# Side-chain replacements in a minibinder against a sigma-70 factor

An isoleucine on a loop of the target, an RNA polymerase sigma-70 factor from Muribaculaceae, nestles among hydrophobic side chains of the starting 75-residue minibinder. All structures and binding changes described here are computed, not measured.

Target sequence: MEANIIYRISQGDEHAFDTLMDVCSPSLYRYALGIVRSREVAEEIVSDVFMEVWKMRGSLLEISSLESWMRKVTYCKAVTALRHDYSCPEGVSIDDIVNFNIDTAPSPDEEIISREDASLLNQAIQSLPEKCRHVFYLAKIDCMPYKEIALMLGITVATVSYHVGYAMDALRRVLRHD

Starting binder: MSIREKRKKELIESIKKRYDDEKAEIFEDAFELLSNAKEDDLKSVIKSVQERFPENGIGDNVFLYFLIIVLVLRD

Structure prediction before any mutation:
């Protein structure tokens, strides 16, 4: 993300803010959707994240990674939304309600590989442990630095690296057929 | 030819069998951009490629699916 855009937003430049929203909304939406599984709720979360960015615009230059910050805020809002939607008591663990989803099931007319291979790939993704699938998404799809993932999820960088390696190995075995 | 290059060819051939020339070209261009991108550039390349898919009637879940395949193959 360009430091110039962040500076301009901090000065109240609405065009720079619109640019940030256009650039970042698709990835934040996809991430939120993977957690809440509702298009409407995911859209609300992304809107709320950008409202917070605008509200704190005077302090944006103090944030080392605005993109990582927005991911963390998206995650926190999505977890809050899950707790409300499931009417979960405050004592219920995040691990019990979060099941991060990567939707890779194209309709029949949208296939890019054989139906059999697509089923094997989807099965491999869905068979990943939830935390592994979540970390894989953040690291490989969102290209979030390992240190920022570790901070966001409250785990070590070594654990992030382990999850990424596990996921890549599992998916590679499916895609490598002799 | 390496195993990676063989798998890459198989993907492109499979796409060409399933999509018209115009859409197949979108996938081919995206494939080349993603495969050749340096790690530092990958995030911006992904965003650029993603914008092309809905403009050409290719769904977001298809893009994600394609992206996962390409990222695994390039590793």
């Amino acid at each position: 993300m360009e430091a110039n855009i962040i500076y301009r937003i901090s000065q109240g430049d609405e065009h720079a803010f619109d640019t940030l929203m256009d650039v970042c909304s698709p990835s934040l939406y996809r991430y939120a959707l993977g957690i809440v599984r509702s298009r409407e709720v995911a859209e609300e979360i992304v809107s709320d994240v950008f409202m917070e960015v605008w509200k704190m615009r005077g302090s944006l230059l103090e944030i080392s990674s605005l993109e990582s910050w927005m991911r963390k805020v998206t995650y926190c809002k999505a977890v809050t939304a899950l707790r409300h939607d499931y009417s979960c008591p405050e004592g219920v663990s995040i691990d019990d309600i979060v099941n991060f989803n990567i939707d890779t099931a194209p309709s029949p007319d949208e296939e890019i590989i054989s139906r059999e291979d697509a089923s094997l790939l989807n099965q491999a993704i869905q068979s990943l442990p939830e935390k592994c699938r979540h970390v894989f998404y953040l690291a490989k799809i969102d290209c979030m630095p390992y240190k920022e993932i570790a901070l966001m999820l409250g785990i070590t960088v070594a654990t992030v690296s382990y999850h990424v390696g596990y996921a890549m190995d599992a998916l590679r075995r499916v895609l490598r057929h002799d | 030819m390496s195993i990676r290059e063989k798998r890459k060819k198989e993907l492109i051939e499979s796409i060409k069998k399933r999509y018209d020339d115009e859409k197949a070209e979108i996938f081919e261009d995206a494939f080349e951009l993603l495969s050749n991108a340096k790690e530092d550039d990958l995030k911006s390349v992904i965003k650029s490629v993603q914008e092309r898919f809905p403009e050409n009637g290719i769904g977001d879940n298809v893009f994600l699916y394609f992206l996962i395949i390409v990222l695994v193959l390039r590793d």

That isoleucine is target I112. Binder helix 1 lies along its loop, helix 3 approaches target R30 and E67, and helix 4 stretches from R30 to R172. Each mutant is built on the template, the best design so far. Replacements are always in the binder, and the partners they touch belong to the target.

## 1. I46M and D60N

I46 in helix 3 grazes target K140, I141 and C143, while D60 in helix 4 forms a salt bridge with R30. Relative to the template, this mutant is predicted to bind worse and is dropped. M46 packs against I141 and C143, but neutral N60 merely rests on R30. The lost charge pair may outweigh the added packing.

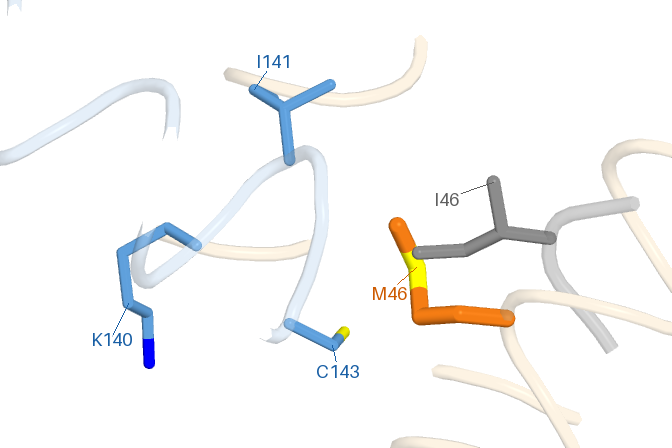
I46M beside target K140, I141 and C143, with the old side chain gray, the new one orange and target residues blue. Here and below, any dashes link polar atoms that lie close in one sampled model; only those that persist from model to model count as bonds in the text.

## 2. I3F and P54I

Neither I3 in helix 1 nor P54 in helix 3 touches the target consistently. With these replacements, the modelled binder holds the target more tightly, and both enter the template. F3 lies against target L175 and R176, whereas I54 finds no steady partner. The ring's longer reach is a plausible cause, though neither replacement is tested alone.

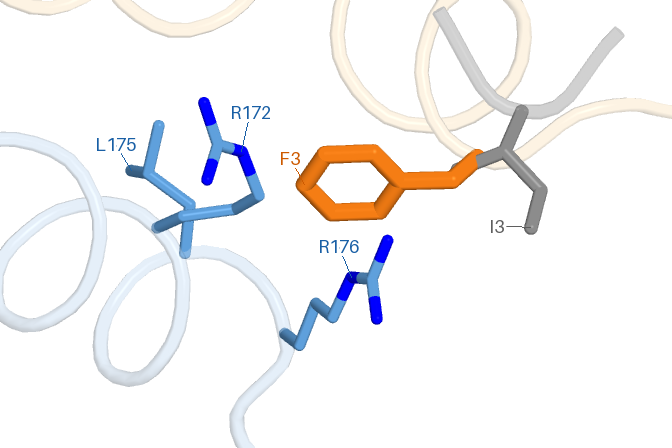
I3F near target R172, L175 and R176.

## 3. V72A and D75N

V72 in helix 4 sits among target M168, L171, R172 and L175; D75, just beyond the helix, touches M168 and pairs with R172. The computed binding outlook is strongly negative, so the template stands. A72 retains only the L171 packing, with a backbone hydrogen bond to R172, and N75 loses the salt bridge. Reduced burial and lost charge may both contribute.

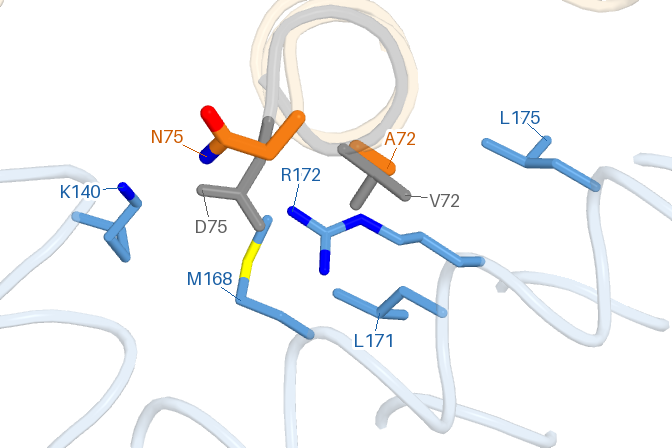
V72A and D75N with target K140, M168, L171, R172 and L175.

## 4. L64F and L73Q

In helix 4, L64 contacts target R30 and I141, and L73 contacts L175. Predicted binding falls far below the template's, and the mutant is discarded. F64 keeps the same partners, but Q73 has no stable contact. Polar glutamine probably suits L175 poorly, and the ring may fit less well than leucine.

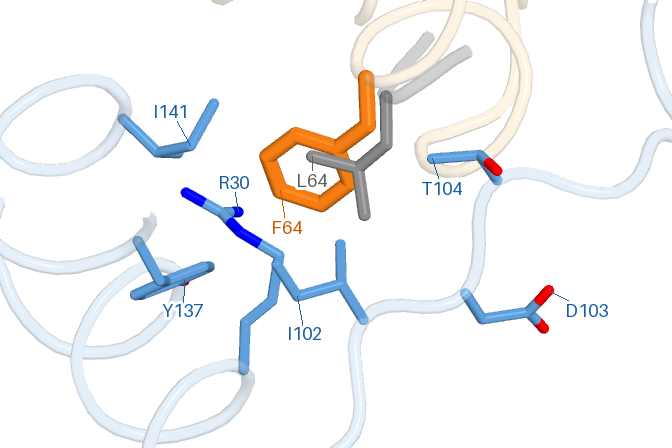
L64F with target R30, I102, D103, T104, Y137 and I141.

## 5. K43Y, N61Y and L64S

K43 in helix 3 pairs with target E67 and touches C143. N61 in helix 4 follows the D103–A105 loop, hydrogen-bonding to the A105 backbone, and L64 meets R30 and I141. The mutant is expected to bind much less tightly and is set aside. Y43 shifts to P145, Y61 packs along the loop without the hydrogen bond, and S64 keeps only I141. Aromatic packing apparently cannot offset these losses.

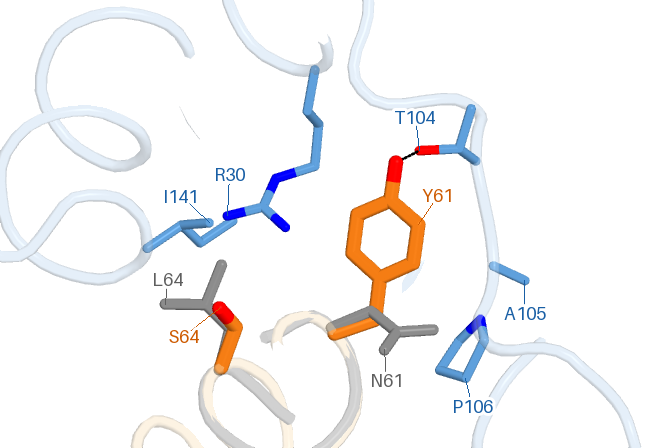
N61Y and L64S with target R30, T104, A105, P106 and I141, the old binder laid onto the new pose.

## 6. F27V, N61M and D75E

F27 in helix 2 has no steady contact here, N61 bonds to the target A105 backbone, and D75 pairs with R172. The predicted outlook is sharply unfavorable, leaving the template unchanged. V27 makes no lasting contact, M61 trades the A105 bond for one from its own backbone to E110, and E75 only brushes R172 and R176. Since glutamate keeps the charge, side-chain length may matter too.

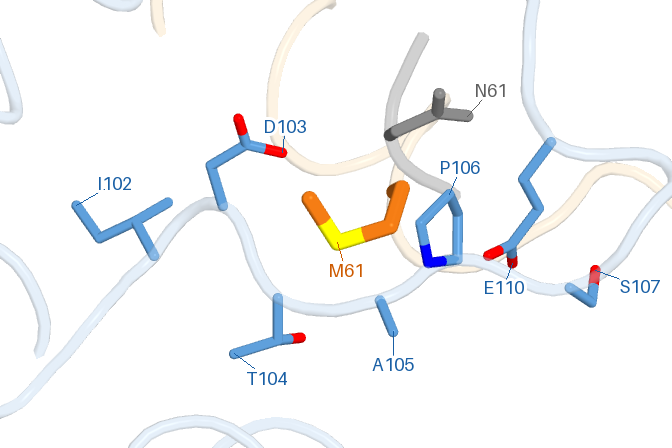
N61M beside target I102–S107 and E110.

## 7. K43V and D60E

K43 and D60 form salt bridges with target E67 and R30, respectively. Against the template, this mutant is computed to bind far worse and is not kept. V43 touches only C143, and E60 leans on R30 without pairing. Losing both bridges is the likely cause; as at position 75, glutamate does not reproduce aspartate's interaction.

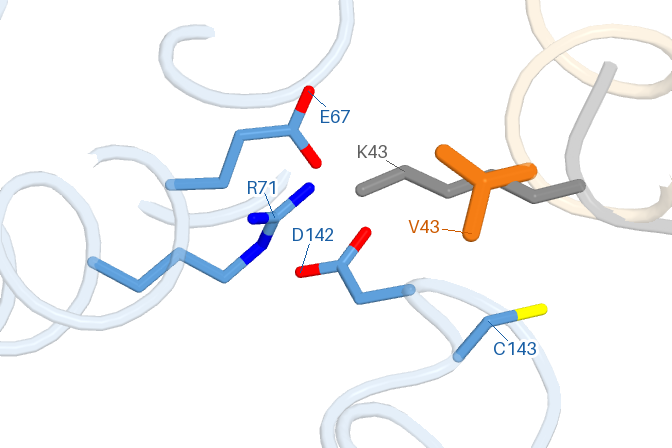
K43V with target E67, R71, D142 and C143.

## 8. F27H and L64A

F27 lacks a regular partner, while L64 lies against target R30 and I141. With these replacements, predicted binding is much weaker, and the template remains. The mutant cannot be placed reliably, so its contacts offer no explanation. Alanine may leave a gap, and histidine may disturb the binder's own packing.

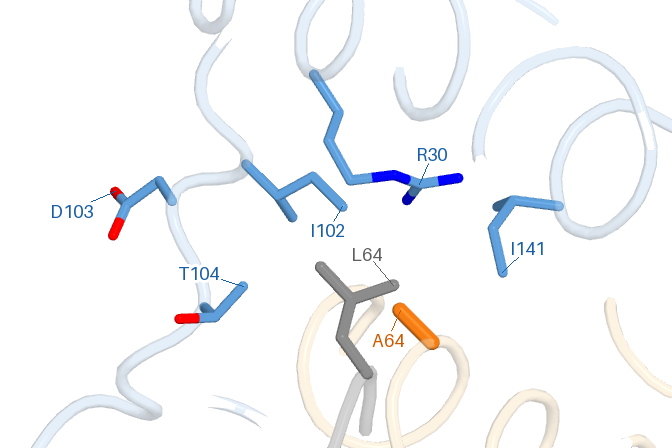
L64A with target R30, I102, D103, T104 and I141.

## 9. S14V, Q50D and Y65F

S14 in helix 1 touches target I113, and Q50 in helix 3 skims P26 and R30. Y65 in helix 4 sits among T104, I112, I113, A118 and L121. The modelled binding outlook is positive, and this mutant becomes the template. V14 covers both isoleucines, D50 forms a salt bridge with R30, and F65 adds P106. Shedding hydroxyls in hydrophobic surroundings and gaining a charge pair could each help.

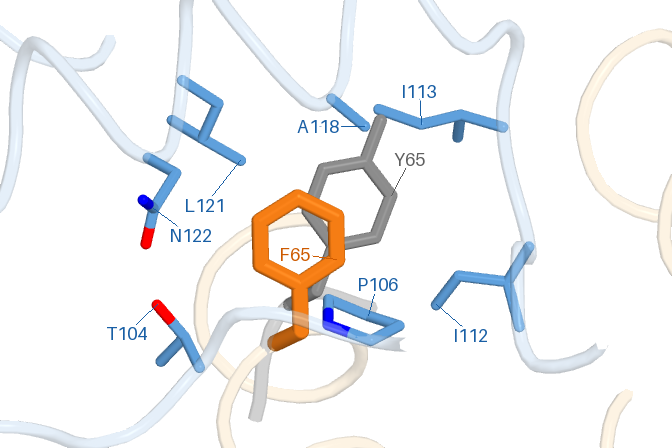
Y65F among target T104, P106, I112, I113, A118, L121 and N122.

## 10. F27N, D50T and I69K

F27 now touches target I112, D50 pairs with R30, and I69 in helix 4 packs against I112, I113 and L121. Relative to the new template, predicted binding is far worse, and the mutant is dropped. N27 and T50 hardly reach their partners, while K69 turns to L175 and pairs with D117. That bridge seems insufficient to repay the lost packing and R30 pairing.

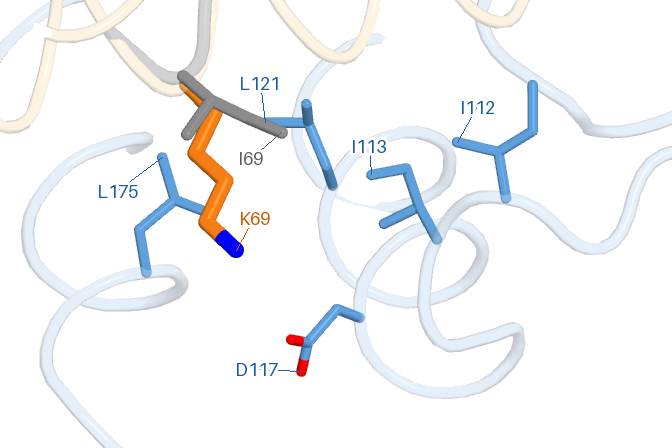
I69K with target I112, I113, D117, L121 and L175.

## 11. R7H, Y19E and I68L

R7 in helix 1 pairs with target D117 and hydrogen-bonds to the L175 backbone. Loop residue Y19 bonds to the E110 backbone and covers I112, and I68 in helix 4 meets F136 and I141. The mutant is expected to bind much more loosely and is discarded. L68 adds L121, but H7 and E19 barely make contact. The lost bonds may be responsible, along with placing glutamate beside an acidic loop.

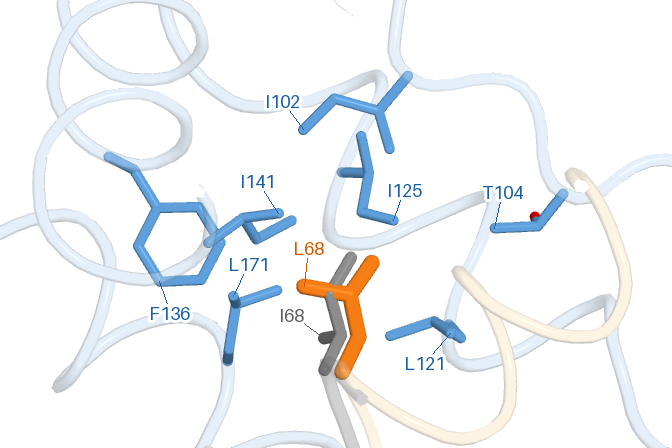
I68L with target I102, T104, L121, I125, F136, I141 and L171.

## 12. F63Y and I68M

In helix 4, F63 rests on target R30, and I68 on F136 and I141. The computed outlook is strongly negative, so neither replacement is retained. Y63 stays on R30, and M68 additionally reaches I102 and I125. These contacts do not explain the decline, although isoleucine's compact, branched shape may be preferred.

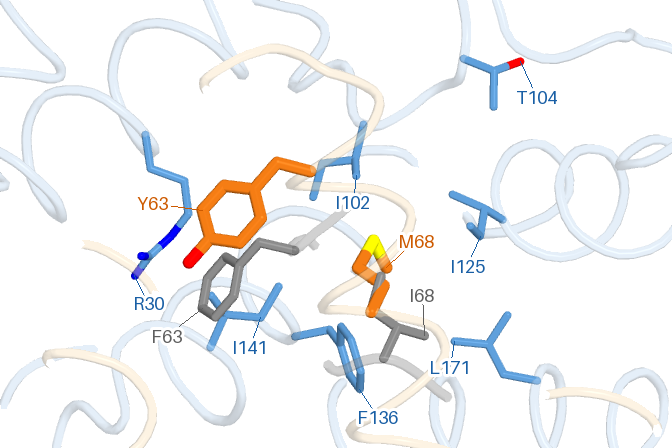
I68M and F63Y with target R30, I102, T104, I125, F136, I141 and L171.

## 13. L64E, F66E and L67A

In helix 4, L64 touches target R30 and I141, F66 touches I112, and L67 touches I141. This mutant is predicted to bind far worse than the template, which stays. No dependable bound arrangement emerges. Placing charges on a hydrophobic face while shortening a leucine probably disrupts the interface or the fold.

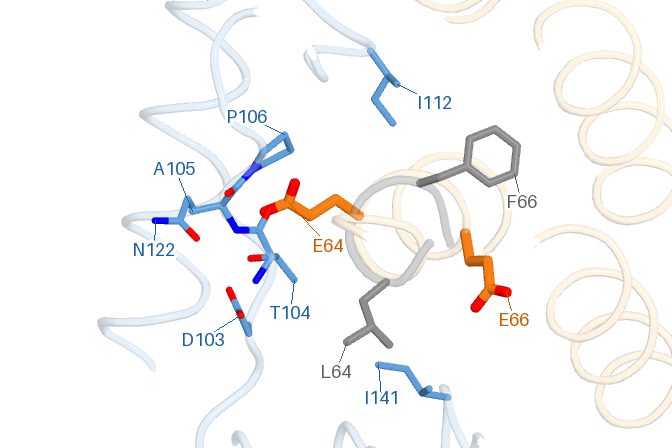
L64E and F66E with target D103–P106, I112, N122 and I141, the mutant laid onto the template's pose.

## 14. V14F and D75Q

V14 covers target I112 and I113, while D75 touches M168 and pairs with R172. With these replacements, modelled binding is weaker, and the mutant is set aside. F14 extends to A118, but Q75 only grazes its partners. The missing R172 bridge, common to every replacement of D75, is a likely contributor.

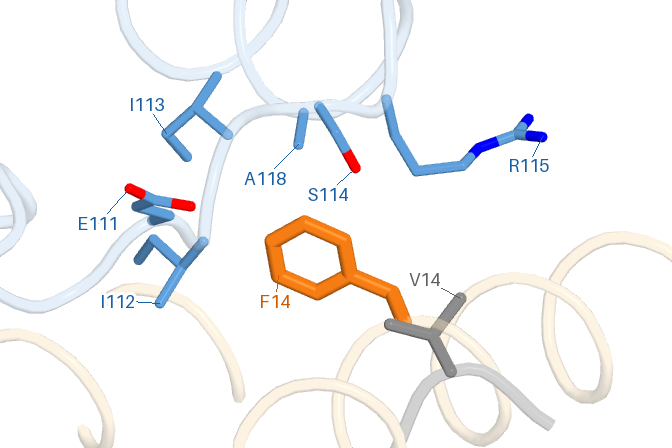
V14F with target E111–R115 and A118.

## 15. R18N and F65L

R18 in helix 1 pairs with target E111, touches D109 and bonds to the P108 backbone. F65 lies among T104, P106, I112, I113, A118 and L121. The predicted outlook is favorable, and both replacements join the template. N18 hydrogen-bonds to the E111 backbone, and L65 gives up I113 and A118. These sparser contacts do not explain the gain; smaller side chains may let the helices settle better.

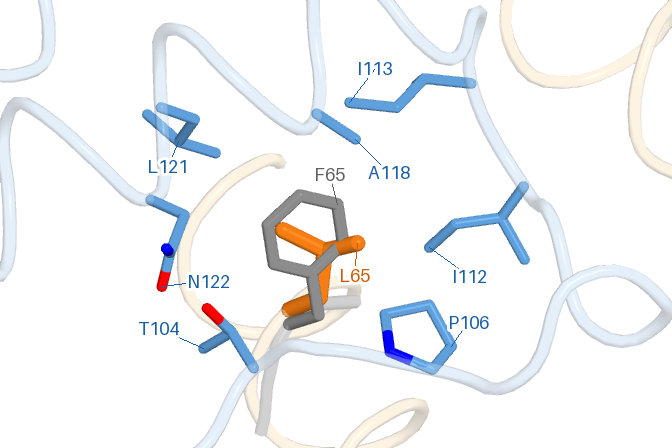
F65L among target T104, P106, I112, I113, A118, L121 and N122.

## 16. I46V, N61L and I68N

I46 skims target K140, I141 and C143, N61 follows D103–P106 and bonds to the A105 backbone, and I68 packs against F136. Compared with the template, computed binding is far worse, and the mutant is dropped. Its position on the target is uncertain. Leucine cannot supply a side-chain hydrogen bond, and asparagine probably suits F136 poorly.

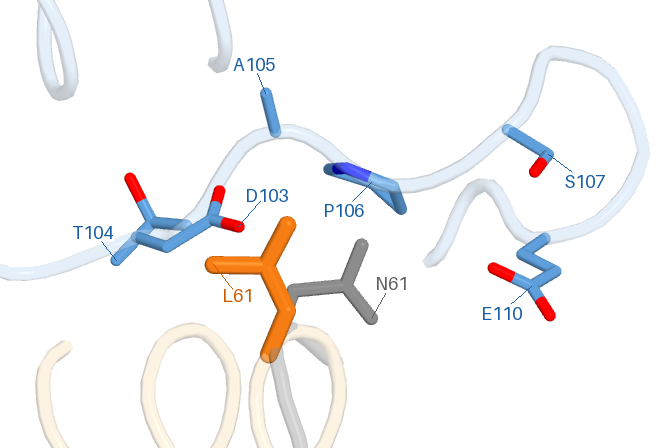
N61L with target D103–S107 and E110, the mutant laid onto the template's pose.

## What the predictions favor

The best design is mutant 15, carrying I3F, S14V, R18N, Q50D, P54I, F65L and, on the way there, the intermediate step Y65F. It has a confidently modelled interface and is predicted to bind far better than the start.

Final binder: MSFREKRKKELIEVIKKNYDDEKAEIFEDAFELLSNAKEDDLKSVIKSVDERFIENGIGDNVFLLFLIIVLVLRD

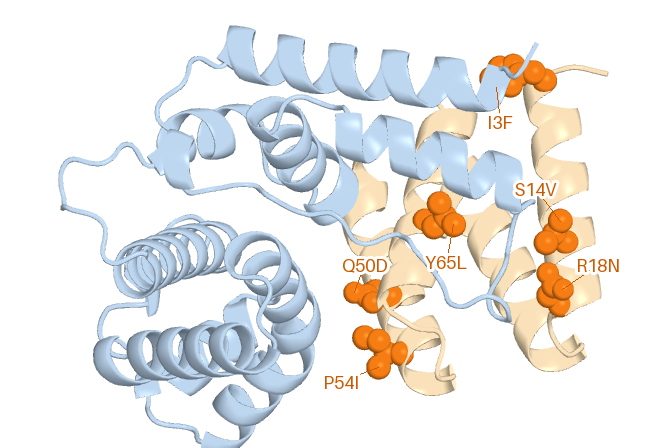
The final complex, with the target pale blue, the binder pale orange and side chains that differ from the start as orange spheres.

Because replacements are tested in groups, single-position preferences are inferences. The predictions favor a hydrophobic helix 4: binder L64 against target R30, L65, F66 and I69 against the I112–L121 region, L67 and I68 against I141 and F136, and V72 and L73 against L175. Binder V14, Y19 and F27 help enclose target I112, and F3 covers L175.

Around this core, the predictions favor aspartates at binder positions 50 and 60 for target R30, and at 75 for R172. Binder K43 and R7 supply positive charge to target E67 and D117, while N18 and N61 hydrogen-bond to the target backbone.

They disfavor polar or very small residues on the hydrophobic face, neutralizing or lengthening the aspartates, and exchanging N61 for a bulkier residue. Even conservative replacements of L64 and I68 appear only in mutants predicted to bind much worse, so extra contacts alone are a poor guide.